Target, a bacterial short-chain dehydrogenase: MSAELSGRVAIVTGAAGQYGRHISRALAGAGATVVIASRQLDACEEFAAELRDEGASAVAIALDQADESSITTFVGEVIDRLGRIDVLVNNAVLRRGGVPAETTYADWAATSTVNSTGLFWLTTQVAERMAAAGRGSIINIASIYAMIAPDFSLFEETAIAPTPPFYAFDKAGMLGLTRYFAAYYGPSGVRVNAISAGGLLSDAMDPAFIAGYSRRTALRRPAGPDDIKGPLLFLASDASGYVTGINLPVDGGRTL

Starting binder, a 125-residue nanobody: DVQLVESGGGSVQAGGSLRLSCAASGKSIIDYVMGWFRQAPGKEREGVAAGSGDDGSTYYADSVKGRFTVSLDNAENTVYLQMNSLKPEDTALYYCAARALGPDITPRLKFYAYWGQGTQVTVSS

Computed backbone of the complex, before any changes:
């Protein structure tokens, strides 16, 4: 187990979900204390306990990005309990609506509240603390759908619901915010980068979807649990000390 | 394959509460979007709520928003539907269903591959 993040504090939002769990394990395995953050405090506590049973340092703290006071309390609690913030992984996403005709105005407003307003506010609160400390790394988990449109023909022949438009909009917006924050906070020693992740394999996936998706990748497979870990650790650690403002596709070549 | 068994249905007066359970076996619910559907007599089956086991995203139909809550217990491999402030219009056969993960969690019939047998909820006026 590497120790490249030993003594550092890393926040992972949306940590109870699939990519969130793999991201959290990577940071913990590198020696960081990981803050497991989501609205689902019980799931976060369970996961944090699991990590501690594996010998890692982890704490669960509730965070609702739809709620300004929740964000303020969360950042204060991390500082009060752990004294520092070195890494922020923005992985949380609120999902509402379906294909365009099935997305209501209210659905769109709800996703914007979490995925735009909440994302911005949390990131600013953390970045200001990092800037005051003269160090930090922020990693925004975007998507291949920030870069390319879904291939709707793949979804038409399978039991997988097509990617909704909020996801493309919000994930593309993250790339813009990545560049802005990198430029703005760079003089203060804060780096800001994005990972545009491809589809993560799960046992629940329709085999026809897996086959079709795999054919559209250069590496001929969806992502597995370990595929995000190396890129994440690279961006989180001093190994990427001169890397800021980039979008790193981790997609097996899907977006080529 | 995942097998789903609902329980917790019954009769209740308007304004009452019920909690439905859906015990899953064969596969972990963390890998699925779990949906709750209902079918009233003479009506088509409709999605009322859904929850993603992996990130806690939830969906509620407008007719139940604020009254129904989905929760998932990964350790017990069970999904729950807490139904408060029940109305006679909520009378229906309630189904638990599962589909593959993805960004869209809206409970639409055509995307759900695995279904329970249903549990009856009757709300008297």
């Amino acid at each position: 187990m590497s120790a490249e993040l030993s003594g550092r504090v890393a926040i992972v939002t949306g940590a109870a979900g699939q990519y969130g769990r793999h991201i959290s394990r990577a940071l913990a395995g590198a020696g960081a204390t990981v803050v497991i953050a989501s609205r689902q405090l019980d799931a976060c506590e369970e996961f944090a306990a699991e990590l501690r049973d594996e010998g890692a340092s982890a704490v669960a703290i509730a965070l609702d990005q739809a709620d300004e006071s929740s964000i303020t309390t969360f950042v204060g609690e991390v500082i009060d309990r752990l004294g520092r913030i070195d890494v922020l992984v923005n992985n949380a996403v609120l999902r509402r609506g379906g294909v365009p005709a099935e997305t209501t105005y209210a659905d769109w407003a709800a996703t914007s509240t979490v995925n735009s307003t909440g994302l911005f506010w949390l990131t600013t609160q953390v970045a200001e603390r990092m800037a005051a400390a003269g160090r930090g790394s922020i990693i925004n988990i975007a998507s291949i759908y920030a870069m390319i449109a879904p291939d709707f023909s793949l979804f038409e022949e399978t039991a997988i619901a097509p990617t909704p438009p909020f996801y493309a909009f919000d994930k593309a917006g993250m790339l813009g915010l990545t560049r802005y924050f990198a430029a703005y906070y760079g003089p203060s020693g804060v780096r800001v980068n994005a990972i545009s992740a491809g589809g993560l394999l799960s046992d629940a996936m329709d085999p026809a979807f897996i086959a079709g998706y795999s054919r559209r990748t250069a590496l001929r497979r969806p992502a597995g649990p370990d595929d995000i870990k190396g890129p994440l650790l690279f961006l989180a650690s001093d190994a990427s000390g001169y890397v800021t403002g980039i979008n790193l596709p981790v997609d097996g070549g899907r977006t080529l | 394959d995942v097998q789903l068994v609902e329980s917790g249905g019954g009769s209740v007066q308007a304004g009452g509460s019920l909690r439905l359970s859906c015990a899953a076996s064969g596969k972990s619910i963390i890998d699925y979007v779990m949906g709750w559907f209902r079918q009233a007599p003479g009506k088509e089956r409709e999605g009322v709520a859904a929850g993603s086991g992996d990130d806690g995203s939830t969906y509620y139909a407008d007719s139940v928003k604020g009254r129904f809550t989905v929760s998932l217990d990964n350790a017990e491999n069970t999904v729950y539907l807490q139904m408060n402030s029940l109305k006679p219009e909520d009378t229906a056969l309630y189904y638990c269903a599962a589909r593959a993960l993805g960004p869209d969690i809206t409970p639409r019939l055509k995307f759900y591959a695995y279904w329970g047998q249903g549990t009856q909820v009757t709300v008297s006026s």

The nanobody's binding loops, CDR1 to CDR3, sit on a site made largely of target loops. These include Gly17 and neighboring Gln18, a basic stretch at Arg95 and Arg96, the mostly nonpolar run from Ala159 to Pro164, and the segment around Asp203 and Ala204. Numbering is sequential along each chain and follows no antibody scheme. All structures and binding effects here are computed, and none has been tested experimentally. Each variant is compared with the parent sequence, the best design up to that point.

What happens with asparagine in place of Asp31 in CDR1, plus aspartate in place of Pro103, alanine in place of Asp104 and tyrosine in place of Phe111 in CDR3?

Prediction: a gain, and this variant becomes the parent sequence. Asn31 keeps the hydrogen bond to target Gln18 while removing a negative charge near target Asp203, which probably eases repulsion. Asp103 still lies against target Pro164 and Tyr167 and adds a hydrogen bond to Thr163. Ala104 keeps contact with target Pro164 but leaves Ala161, and Tyr111 covers Ala161 and Pro162 as phenylalanine did. No single substitution can claim the credit.

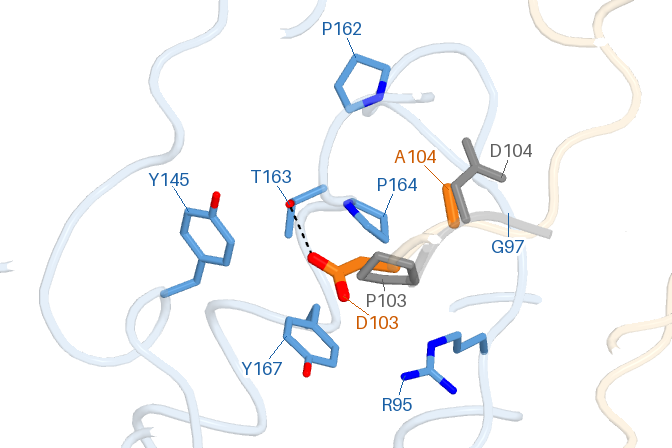
Aspartate for Pro103 and alanine for Asp104 near target Thr163, Pro164 and Tyr167, with old side chains gray, new ones orange and target residues blue. The close-ups each come from a single predicted structure, whose polar contacts are dashed; the text follows the consensus of the predictions, so the two can differ.

How does the binder fare with aspartate in place of Thr58 in CDR2 and valine in place of Tyr111?

Prediction: it scores below the parent sequence. Asp58 retains the backbone hydrogen bond to target Arg96 and adds a salt bridge to it. Valine, however, reaches only target Ala161, where the ring also covered Pro162. The lost packing may outweigh the new charge pair.

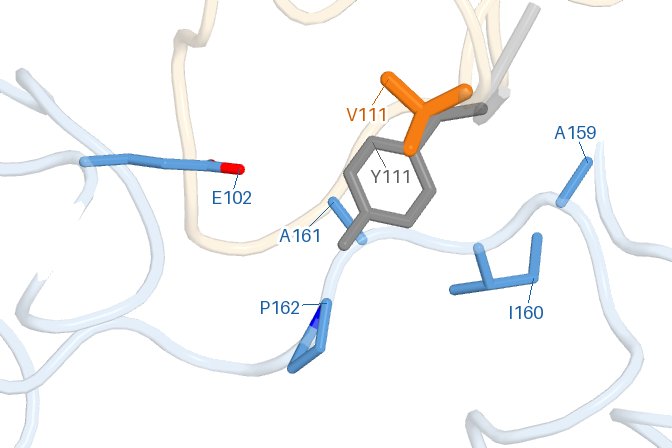
Valine for Tyr111 beside the target loop from Ala159 to Pro162.

What about arginine in place of Tyr32 in CDR1?

Prediction: a large loss. The tyrosine rests on target Ala204, while the arginine variant cannot be placed reliably on the target. Nearby target Asp203 might seem a natural partner, but a flexible, charged chain is probably a poor replacement for a ring against alanine.

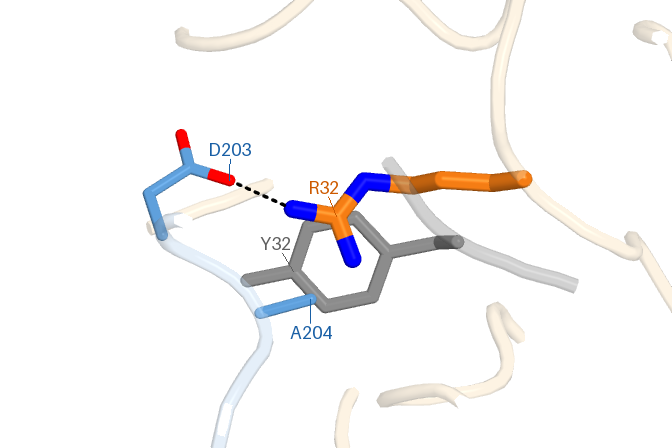
Arginine for Tyr32, with target Asp203 and Ala204.

What does valine in place of Tyr111 do alone?

Prediction: binding is sharply reduced. The tyrosine spanned target Ala161 and Pro162, and with valine no convincing bound arrangement emerges. A short, branched side chain seems unable to cover this patch. The milder loss in the earlier pairing suggests that Asp58 partly compensated.

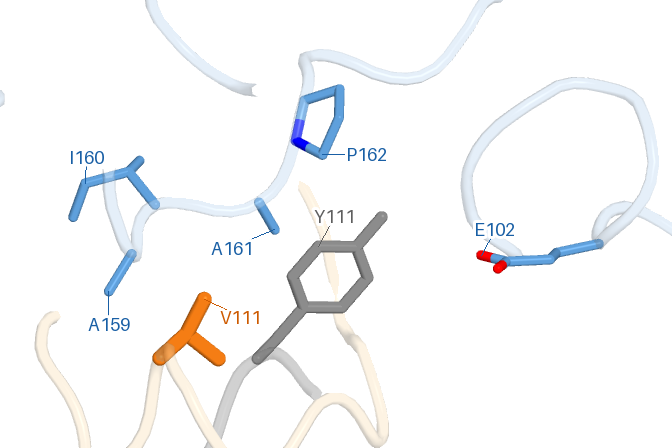
Valine for Tyr111 as a lone substitution, near target Ile160, Ala161 and Pro162.

What comes of histidine in place of Asn31, tryptophan in place of Tyr32, glutamine in place of Ser57 in CDR2 and phenylalanine in place of Tyr111?

Prediction: essentially no change, so the parent sequence stays. His31 trades the hydrogen bond with target Gln18 for contact with Asp203. Gln57 keeps serine's bond to the target backbone at Arg95, adds one at Val93, and leans on Leu94 instead of Arg95. Trp32 and Phe111 preserve their predecessors' packing, suggesting that both positions accept other aromatic rings.

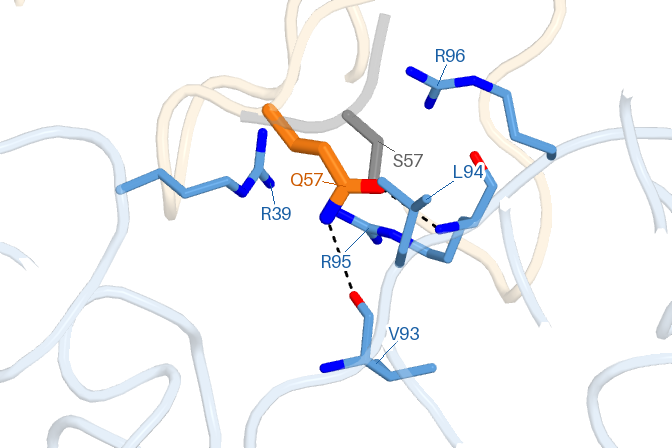
Glutamine for Ser57 alongside target Val93, Leu94 and Arg95.

Does lysine in place of Arg108 in CDR3 make a difference?

Prediction: the two score about level, and arginine is kept. Either residue lies against target Glu102 and forms a salt bridge with it, so a long, positive side chain appears sufficient.

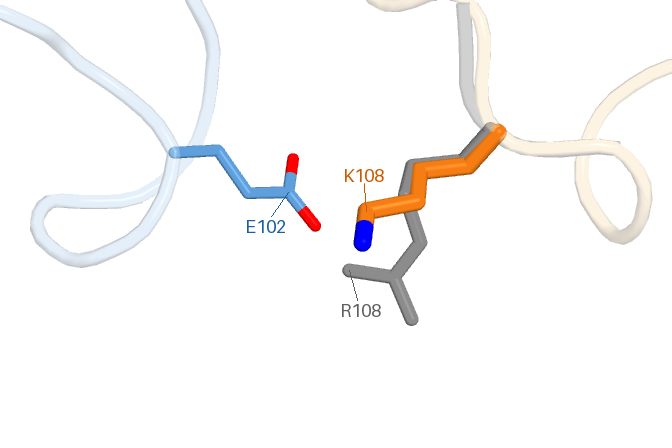
Lysine for Arg108 next to target Glu102.

And lysine in place of Tyr32?

Prediction: affinity falls steeply. As with arginine, the ring that sat on target Ala204 is gone and the model finds no dependable binding position. Since tryptophan was tolerated, the likely preference here is for an uncharged aromatic surface.

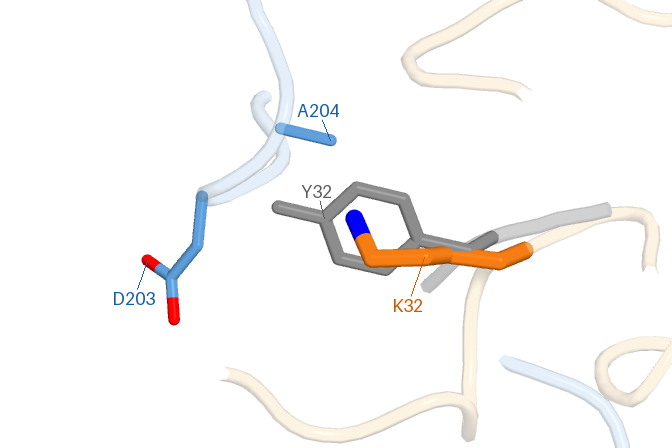
Lysine for Tyr32, with target Asp203 and Ala204.

What is the effect of isoleucine in place of Pro107 in CDR3?

Prediction: binding is improved, and isoleucine is carried forward. Neither residue makes lasting contact with the target, so local contacts do not explain the result. Elsewhere, binder Asp54 gains a hydrogen bond to the backbone of target Gln18, and binder Tyr59 settles against target Arg96 and bonds to target Asp107. Removing proline's backbone constraint may let the loops seat differently.

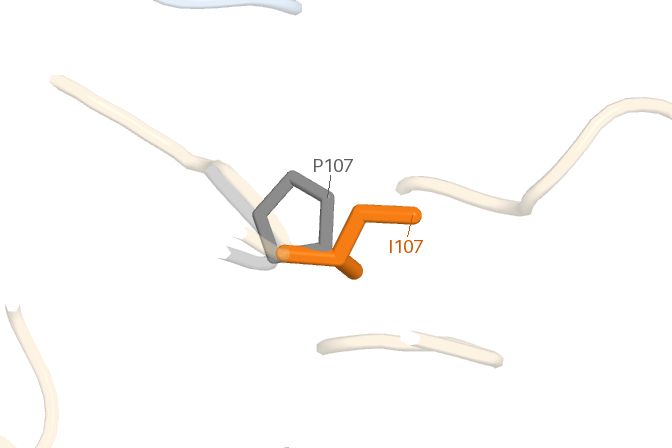
Isoleucine for Pro107, with no target residue close enough to be drawn.

How about glutamine in place of Tyr59 in CDR2 and tryptophan in place of Ala100 in CDR3?

Prediction: this variant is superior by the score and becomes the parent sequence. Alanine touched only target Ala204, whereas Trp100 reaches Ile160, Ala204, Met205 and Phe209, a hydrophobic cluster suited to a broad ring. Gln59 gives up tyrosine's packing but keeps the hydrogen bond to target Asp107 and adds one to the Gly97 backbone.

The wider interface shifts too. Binder Arg99 pairs with target Asp206 and binder Ser52 bonds to target Arg95, while binder Asn31 and Leu101 lose their contacts with target Gln18. The tryptophan is a plausible source of the gain, but neither substitution is tested alone.

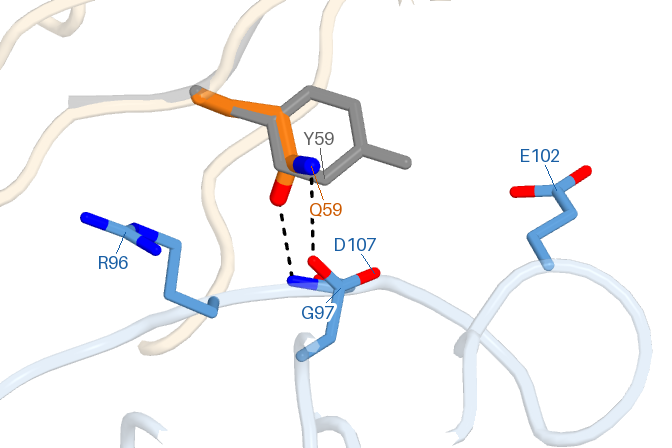
Glutamine for Tyr59 among target Arg96, Gly97 and Asp107.

What follows from tryptophan in place of Asp55 in CDR2, with lysine in place of Arg99, glutamate in place of Ile105 and tyrosine in place of Arg108 in CDR3?

Prediction: the variant scores far below the parent sequence. Trp55 and Lys99 make no steady contact, forfeiting salt bridges to target Arg95 and Asp206 respectively. Tyr108 still touches target Glu102 and bonds to its backbone, but cannot pair with its charge. Glu105 forms a salt bridge with target Arg96, where isoleucine had packed, apparently too little to offset the broken charge pairs.

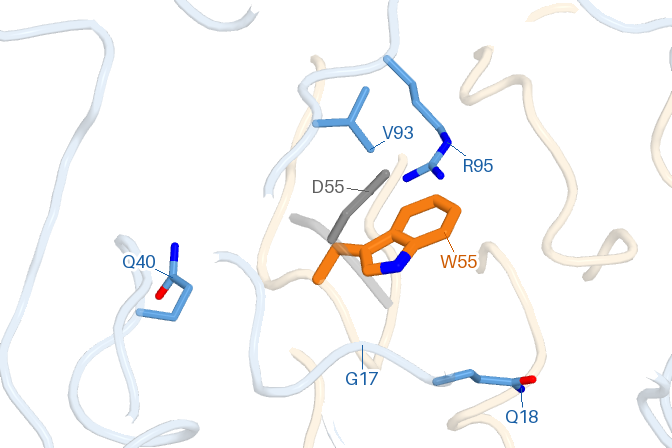
Tryptophan for Asp55, with target Gly17, Gln18, Gln40 and Arg95.

What if asparagine goes in place of Gly53 in CDR2 and arginine in place of Ile105?

Prediction: a loss. Asn53 keeps glycine's backbone hydrogen bond to target Gln40. Arg105 lies along target Arg95 and Arg96 as isoleucine did and adds a backbone bond to Gly97, but brings positive charge close to Arg95. That repulsion may contribute, and binder Ser52, Asp54 and Ser57 also lose contacts, although binder Asp103 gains a salt bridge to target Arg95.

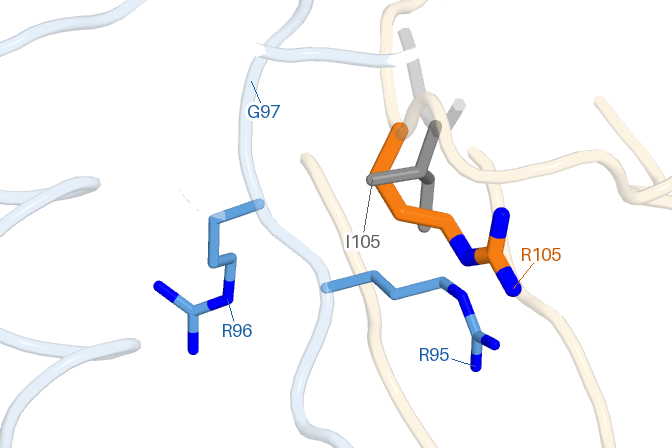
Arginine for Ile105 beside target Arg95, Arg96 and Gly97.

Do threonine in place of Lys27 in CDR1 and asparagine in place of Leu101 in CDR3 matter?

Prediction: affinity falls substantially. Lys27 hydrogen-bonds to the backbone of target Asp203, while the shorter threonine merely grazes Ala204. Leu101 only brushes target Ile160 and Ala161, and asparagine is just as loosely engaged with Gln18 and Arg95. The salt bridge from binder Arg99 to target Asp206 also disappears. These modest contacts only partly explain the drop, and leucine may help shape CDR3.

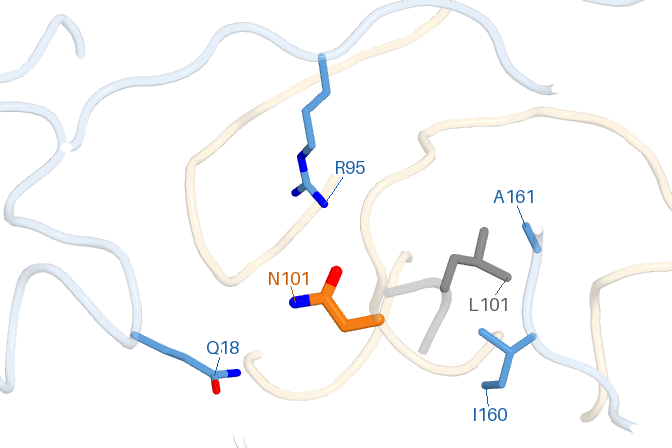
Asparagine for Leu101, with target Gln18, Arg95, Ile160 and Ala161.

What results from serine in place of Thr58 and phenylalanine in place of Tyr111?

Prediction: binding is virtually unchanged, and the parent sequence stands. Position 58 bonds to target Arg96 through its backbone, which serine does equally well. Phe111 keeps tyrosine's contact with target Ile160 and Ala161 and also touches Ala159. The ring seems to matter more than its hydroxyl.

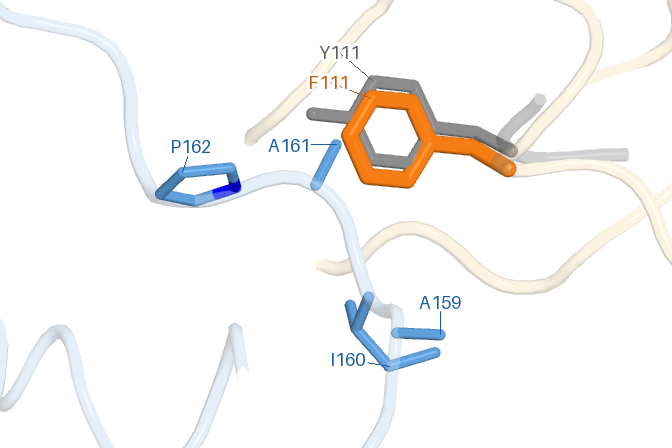
Phenylalanine for Tyr111 against target Ala159, Ile160 and Ala161.

How does the binder respond to aspartate in place of Gly53, threonine in place of Asp54 and serine in place of Gly56 in CDR2, plus phenylalanine in place of Leu101?

Prediction: it is markedly inferior by the score. Asp53 loses the backbone bond to target Gln40. Thr54 holds on to target Gly17 but drops aspartate's bonds to Gln18 and Gln40, while Ser56 keeps the backbone bond to target Arg39 and adds contact with Gln40. Phe101 gains contacts with target Gln18 and Ala204, yet the salt bridge from binder Arg99 to target Asp206 is lost again. Replacing the glycines may strain this CDR2 turn, though the causes cannot be separated.

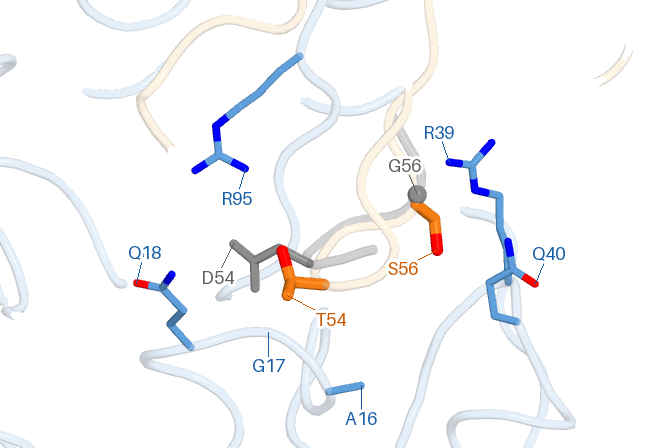
Threonine for Asp54 and serine for Gly56 near target Gly17, Gln18, Arg39 and Gln40.

The best design overall is the variant that introduced Gln59 and Trp100, which also carries Asn31, Asp103, Ala104, Ile107 and Tyr111. It shows a large predicted gain over the start, with moderate confidence in the modeled interface.

Its sequence: DVQLVESGGGSVQAGGSLRLSCAASGKSIINYVMGWFRQAPGKEREGVAAGSGDDGSTQYADSVKGRFTVSLDNAENTVYLQMNSLKPEDTALYYCAARWLGDAITIRLKYYAYWGQGTQVTVSS

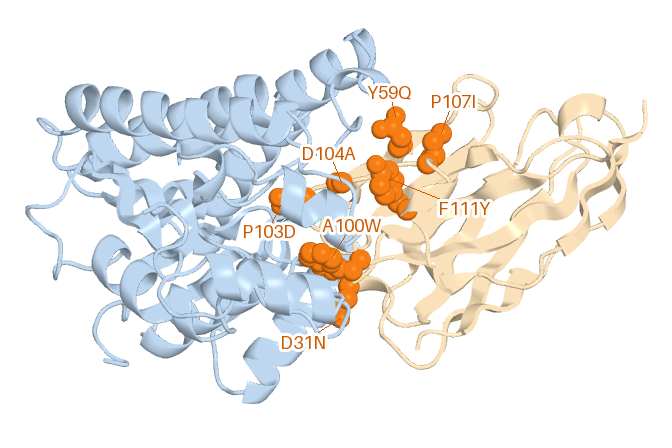
The final complex, with the target pale blue, the binder pale orange and side chains that differ from the start as orange spheres.

For this target, the predictions favor aromatic rings on its nonpolar patches: binder position 32 on Ala204, position 111 on Ile160 and Ala161, and probably tryptophan at 100 against Ile160, Met205 and Phe209. They also favor complementary charges, with binder Asp55 facing target Arg95, binder Arg99 facing target Asp206, and arginine or lysine at binder position 108 facing target Glu102. Isoleucine is preferred over proline at binder position 107, apparently through an indirect effect.

The clearest things to avoid are a positive side chain at binder position 32 and valine at 111. Evidence from combined substitutions more tentatively supports keeping the binder's Lys27, Leu101, hydrogen-bonding Gln59 and Asp103, and the Gly53 to Gly56 turn, and keeping position 105 uncharged beside the target's arginines.